Researcher: The target is a bacterial DUF3303 domain-containing protein: MILMGTYTMPNDKTEEWKKCMFDLAANPPTEGIKKWQTFSCSYEFGYKGYNLIFTEKGQEDEALLEIAKTMFPLTQIEGTSWKLEPLMTVPDSLKILG

The starting nanobody, numbered sequentially, is: EVQLVESGGGLVQPGRSLTLSCAASGFTISGRIVGWYRQAPGKQRELVAAIYGDSITYADSVKGRFTISRDNAKNSIYLQMNSLRPEDTALYYCAILRMFGDIWELSPDAFYWGQGTQVTVSS

Computed backbone of the complex, before any changes:
Amino acid sequence: MILMGTYTMPNDKTEEWKKCMFDLAANPPTEGIKKWQTFSCSYEFGYKGYNLIFTEKGQEDEALLEIAKTMFPLTQIEGTSWKLEPLMTVPDSLKILG
Amino acid sequence: EVQLVESGGGLVQPGRSLTLSCAASGFTISGRIVGWYRQAPGKQRELVAAIYGDSITYADSVKGRFTISRDNAKNSIYLQMNSLRPEDTALYYCAILRMFGDIWELSPDAFYWGQGTQVTVSS
């Protein structure tokens, strides 16, 4: 499974975010997760993080729990948001579109 | 080529101290996440301590007893281990987060790992 996680935070929470990201990078999540790449940018209301997450085949439930545990400290920072969207590959999209 | 060489392990009695060292070559440790990890027999590798700039994190089991430090001029990382306990017995690894371009990859595969140095704490 391929997931896109989108995280937003206000500009005045940067130090809290930096601490959380350091802790995650030093002790990364592993259960059910094949790869997790994170990118960030500034935007008009603060910072936005994009997270491309690849799960291990047959371990999607373990991965979803691991992702939730990983993001919990980040979502506790005031004014933040998080959503997780399943992505479809082009071959799978072609099966739907006909 | 990237190389990490740990040293300073040994057999010690409970309550004693050891200092672990890790010499890095092939790239610089400055501006990178560097840390100490350990693996006891039959257990998974676990974080002991990590440092990035002025930020330091410790495993709860070692807080107050262990101190991580680095010397950028010597390209070296240290772990001062005080008040050692039998449960600290493990193979201790030095690790440096590999930068994959400007992407932070949240994975153990994103680290360069040393060979490890054995620490054994027993009477």

Modeller: All structures and outcomes here are a structural model's predictions, plausible but not verified by measurement.

Researcher: The first round makes T57K in the binder's CDR2. What happens?

Modeller: Predicted binding is weaker. T57 rests against target F22, and with lysine the binder has no reliable placement. A long, charged side chain may fit poorly beside that ring.

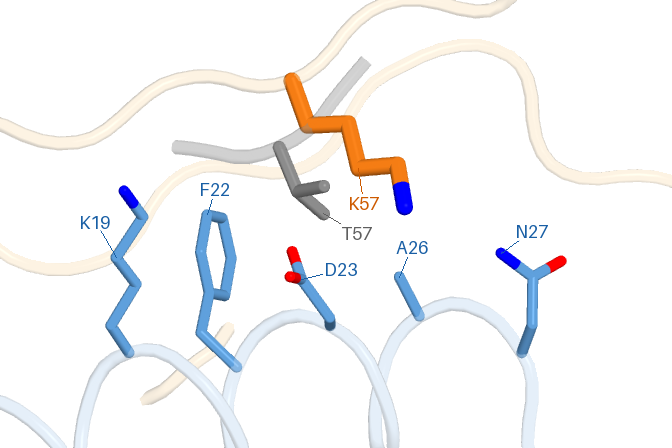
T57K near target K19, F22 and D23, with the old side chain gray, the new one orange and target residues blue. Only one of the repeated predictions is pictured each time, with dashes for its possible hydrogen bonds; the text follows the consensus of the predictions, so the two can differ.

Researcher: What about L97M, M99L and F100Y in CDR3?

Modeller: Predicted binding is essentially unchanged, so the starting design remains the current lead. None of the three original residues touches the target consistently. M97 just grazes target A25, while binder F111 loses target A26.

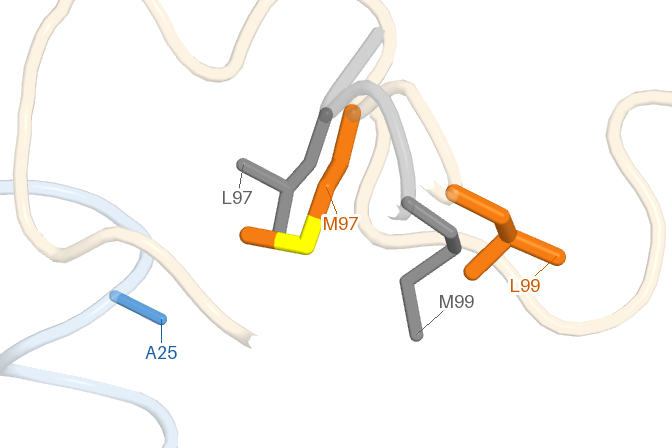
L97M and M99L with target A25.

Researcher: And I33W in CDR1, with E105I and L106M in CDR3?

Modeller: These reduce predicted binding. I33 sits on target F22, E105 lies against target K35 and Q37, and L106 contacts target L24, A25 and W36, pairing backbones with W36. The variant has no dependable pose, and no single substitution can be blamed.

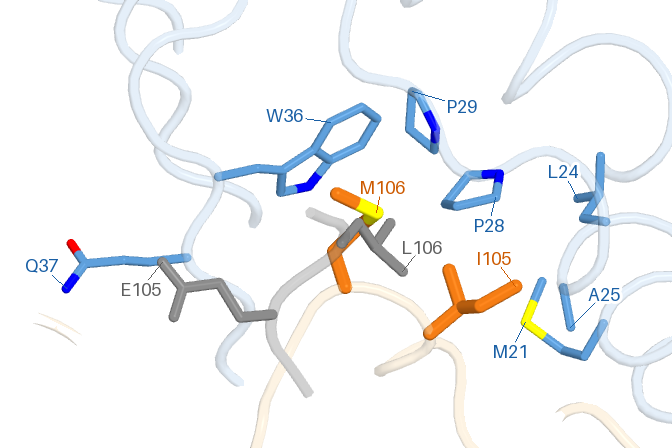
L106M and E105I with target L24, A25, W36 and Q37.

Researcher: How do M99L, W104F and A110S in CDR3 fare?

Modeller: Predicted binding is stronger, and this becomes the current lead. F104 keeps the backbone hydrogen bond to target T38 but gives up tryptophan's packing on target M21 and A25. Binder L106 also loses A25, and positions 99 and 110 make no stable contact before or after. The contacts don't explain the gain.

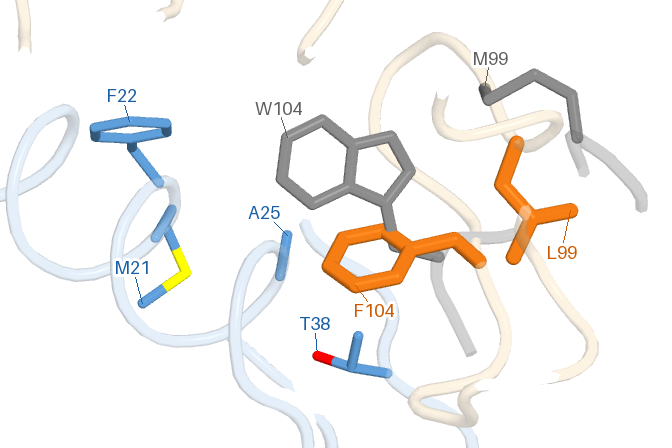
W104F and M99L with target M21, F22, A25 and T38.

Researcher: In the same loop, what do G101D, I103W and F104R do?

Modeller: They improve predicted binding, and all are carried forward. Where I103 had no lasting contact, W103 covers M21, F22 and A25 on the target helix, a nonpolar patch that plausibly suits a broad ring. R104 keeps the bond to target T38 and adds packing on target F39, while D101 makes no stable contact. Binder E105 also gains a hydrogen bond to target Q37. This round alone can't divide the credit.

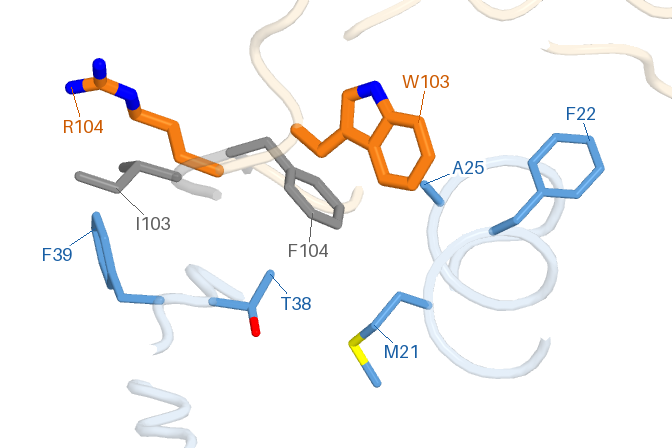
F104R and I103W with target M21, F22, A25, T38 and F39.

Researcher: Next is Y52A in CDR2, with W103Y and R104F.

Modeller: Predicted binding is much weaker. The pose shifts, position 52 loses target F22, and Y103 leaves the helix for Q37 and F39 on the target strand. F104 still bonds to target T38. Losing tryptophan's cover of the helix is a possible cause.

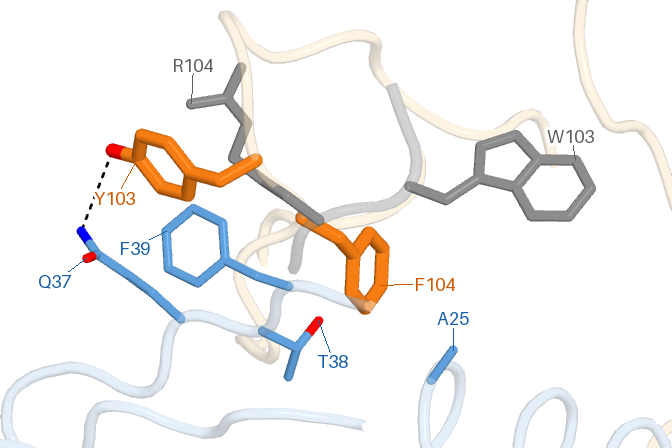
W103Y and R104F with target A25, Q37, T38 and F39, the old binder laid onto the new pose.

Researcher: What does R104W do alone?

Modeller: It weakens predicted binding. Tryptophan keeps the backbone bond to target T38 and lies against target Q37 and F39, but binder E105 loses its hydrogen bond to Q37. The bulky ring may disturb that polar contact.

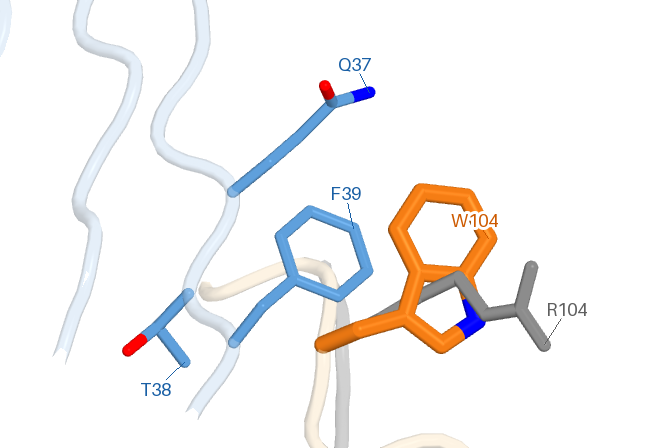
R104W with target Q37, T38 and F39.

Researcher: And W103Y alone?

Modeller: Predicted binding falls sharply. Without tryptophan on target M21, F22 and A25, no convincing pose emerges. Being aromatic seems insufficient, since tyrosine offers a smaller ring and a polar hydroxyl.

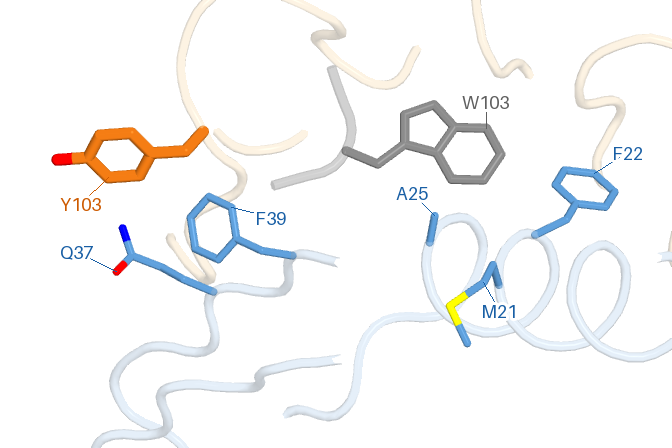
W103Y laid onto the earlier pose, with target M21, F22, A25, Q37 and F39.

Researcher: What follows from S55I in CDR2, with W103E and E105R?

Modeller: A large reduction in predicted binding, with no settled pose. Glutamate puts charge where tryptophan met the nonpolar patch, which is probably costly. But S55 on target F22 and E105, bonded to target Q37, are replaced too.

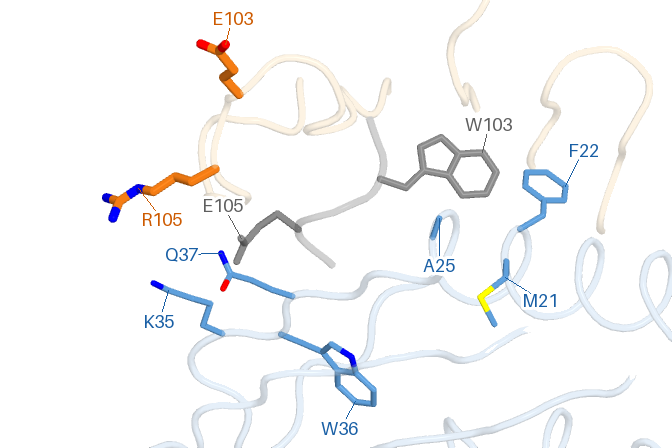
W103E and E105R laid onto the earlier pose, with target M21, F22, A25 and Q37.

Researcher: How about F100K, W103I and R104W?

Modeller: Predicted binding is far weaker. The pose shifts and two neighbours trade places: I103 moves to target Q37 and F39, while W104 takes target M21 and A25. Position 100 still has no stable contact. Tryptophan at 104 doesn't pack against target F22, perhaps making it a poor stand-in for W103.

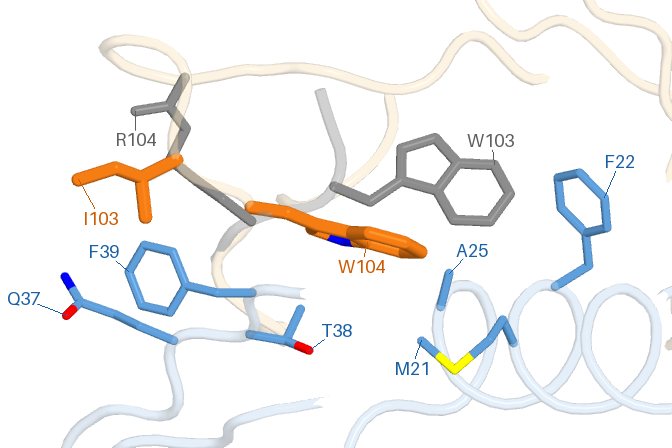
R104W and W103I with target M21, F22, A25, Q37 and F39.

Researcher: What does Y52A do by itself?

Modeller: Predicted binding is much stronger, making this the current lead. Tyrosine leaned on target F22, which alanine only brushes. Binder framework residue Y37 now packs against target F22 and A26, and its hydrogen bond moves from the backbone of A26 to that of F22. Binder I33 loses target A25 and A26.

Removing bulk may let the helix settle against the framework. Similar Y37 contacts appear in both shifted designs lacking W103 and R104, so the benefit seems to depend on CDR3.

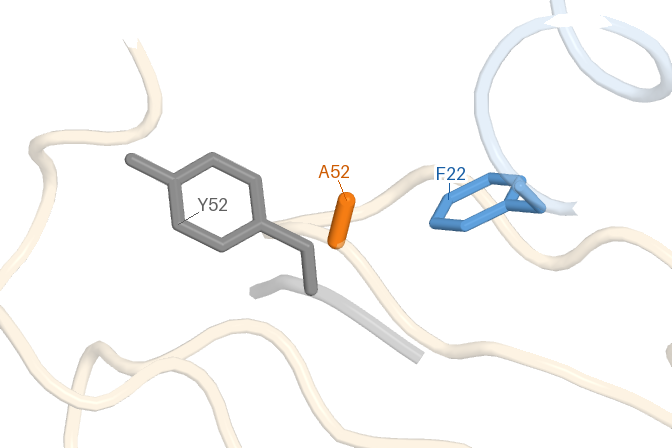
Y52A with target F22, the old binder laid onto the new pose.

Researcher: What about S55D, R104K and S107T?

Modeller: Predicted binding is greatly reduced. Position 55 trades a hydrogen bond to target K18 for a salt bridge, K104 keeps arginine's contacts with target T38 and F39, and position 107 in CDR3 still skims target P28. Binder W113 loses target A25, but the contacts hardly explain so large a drop.

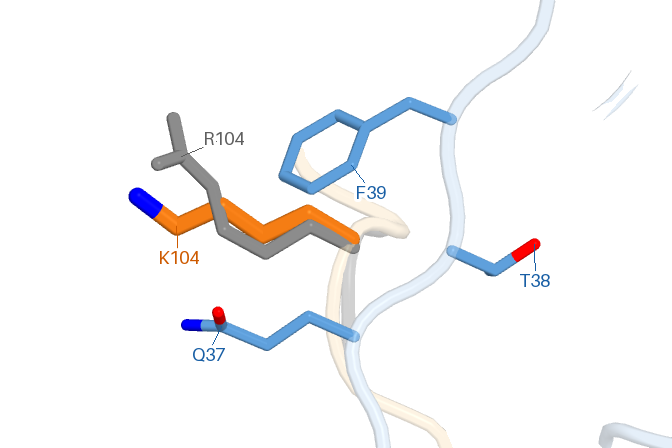
R104K with target Q37, T38 and F39.

Researcher: And I33L, E105Y and F111D?

Modeller: These leave predicted binding far weaker, with no reliable pose. I33 touched target F22, E105 hydrogen-bonded to target Q37, and F111 in CDR3 covered target A25. Losing that bond or bringing charge to the alanine could each matter.

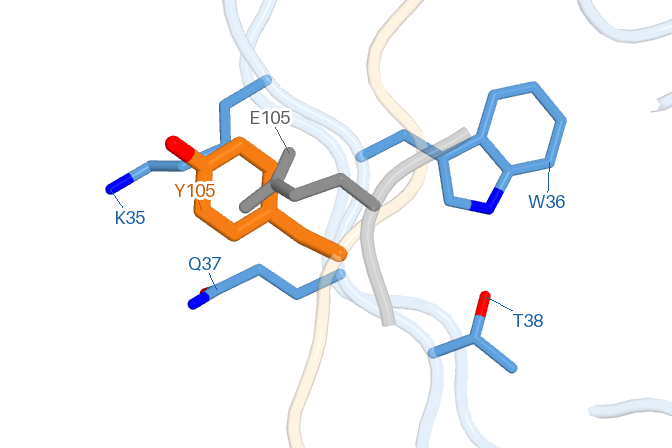
E105Y with target K35, W36, Q37 and T38.

Researcher: How does R104W fare now that the binder has A52?

Modeller: Predicted binding drops steeply. The backbone bond to target T38 survives, but packing on target F39 goes, and binder W113 loses target A25. Binder E105 again loses its hydrogen bond to target Q37, suggesting that arginine accommodates it better than tryptophan.

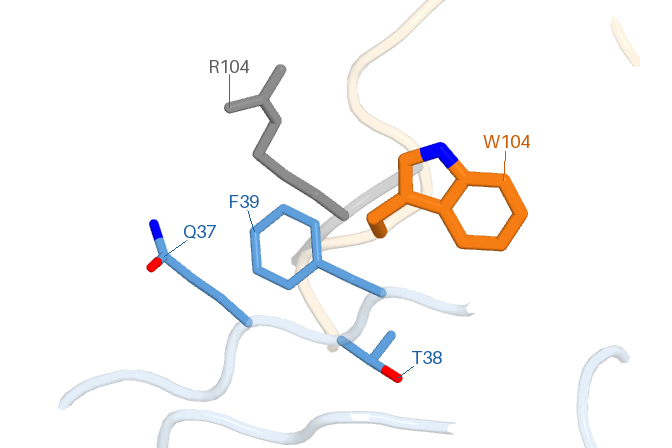
R104W beside target Q37, T38 and F39.

Researcher: What comes of W103V, L106V and F111I?

Modeller: Much weaker predicted binding, and the binder can't be placed with confidence. W103 and F111 covered the target helix, while L106 met target P29, W36 and T38. The replacements are nonpolar but smaller and branched near the backbone, so they may not reach those surfaces.

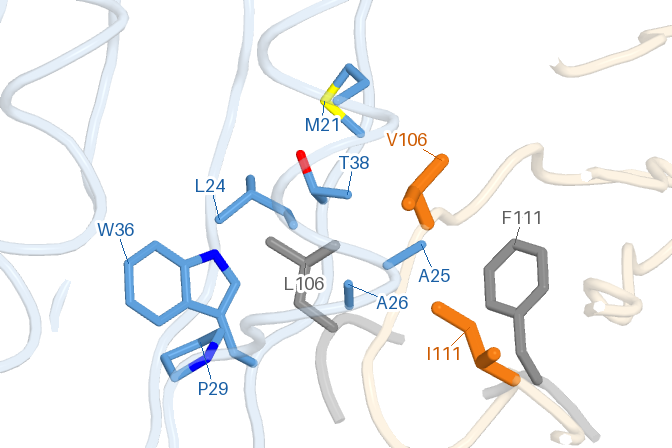
L106V and F111I laid onto the earlier pose, with target A25, P29, W36 and T38.

Researcher: And D54G in CDR2?

Modeller: Predicted binding is about the same, so the substitution isn't kept. Neither residue contacts the target consistently, though binder I33 loses target F22.

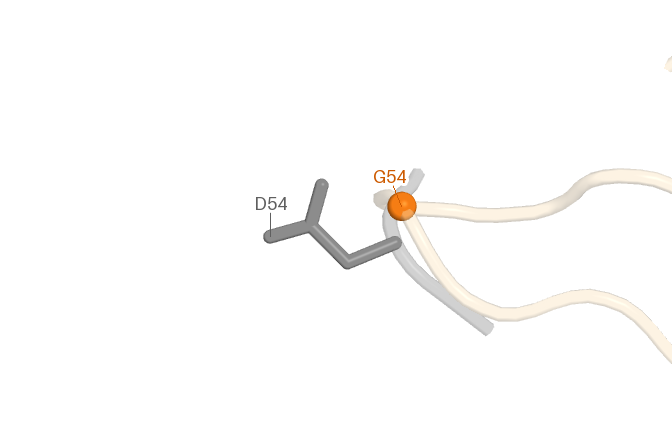
D54G, with no target residue close enough to draw.

Researcher: Which design is best overall?

Modeller: The one carrying Y52A, M99L, G101D, I103W, W104R and A110S, with a confidently modelled interface and far stronger predicted binding than the start: EVQLVESGGGLVQPGRSLTLSCAASGFTISGRIVGWYRQAPGKQRELVAAIAGDSITYADSVKGRFTISRDNAKNSIYLQMNSLRPEDTALYYCAILRLFDDWRELSPDSFYWGQGTQVTVSS

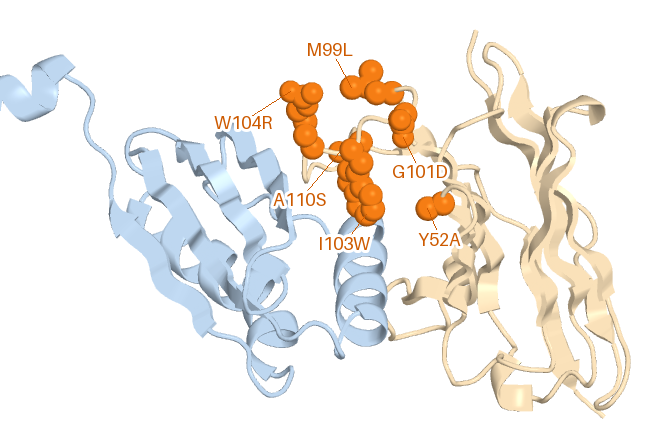
The whole final complex, target pale blue and binder pale orange, with side chains that differ from the start as orange spheres.

Researcher: What does this target want from a binder?

Modeller: The predictions favor broad nonpolar cover of the target helix at M21, F22, A25 and A26. The clearest preferences are tryptophan at binder position 103 and, alongside W103 and R104, a small alanine at 52. Binder I33, Y37, L47, A50 and T57 surround target F22, while F111 and W113 cover target A25.

Along the target strand, they favor backbone pairing from binder 104 and 106 to target T38 and W36, with arginine at 104, glutamate at 105 bonding to target Q37, and leucine at 106.

They disfavor lysine at 57, tyrosine at 103 and tryptophan in place of R104. Small or charged replacements at 103 and 111, and valine at 106, also look unfavorable, though those appear only alongside other substitutions.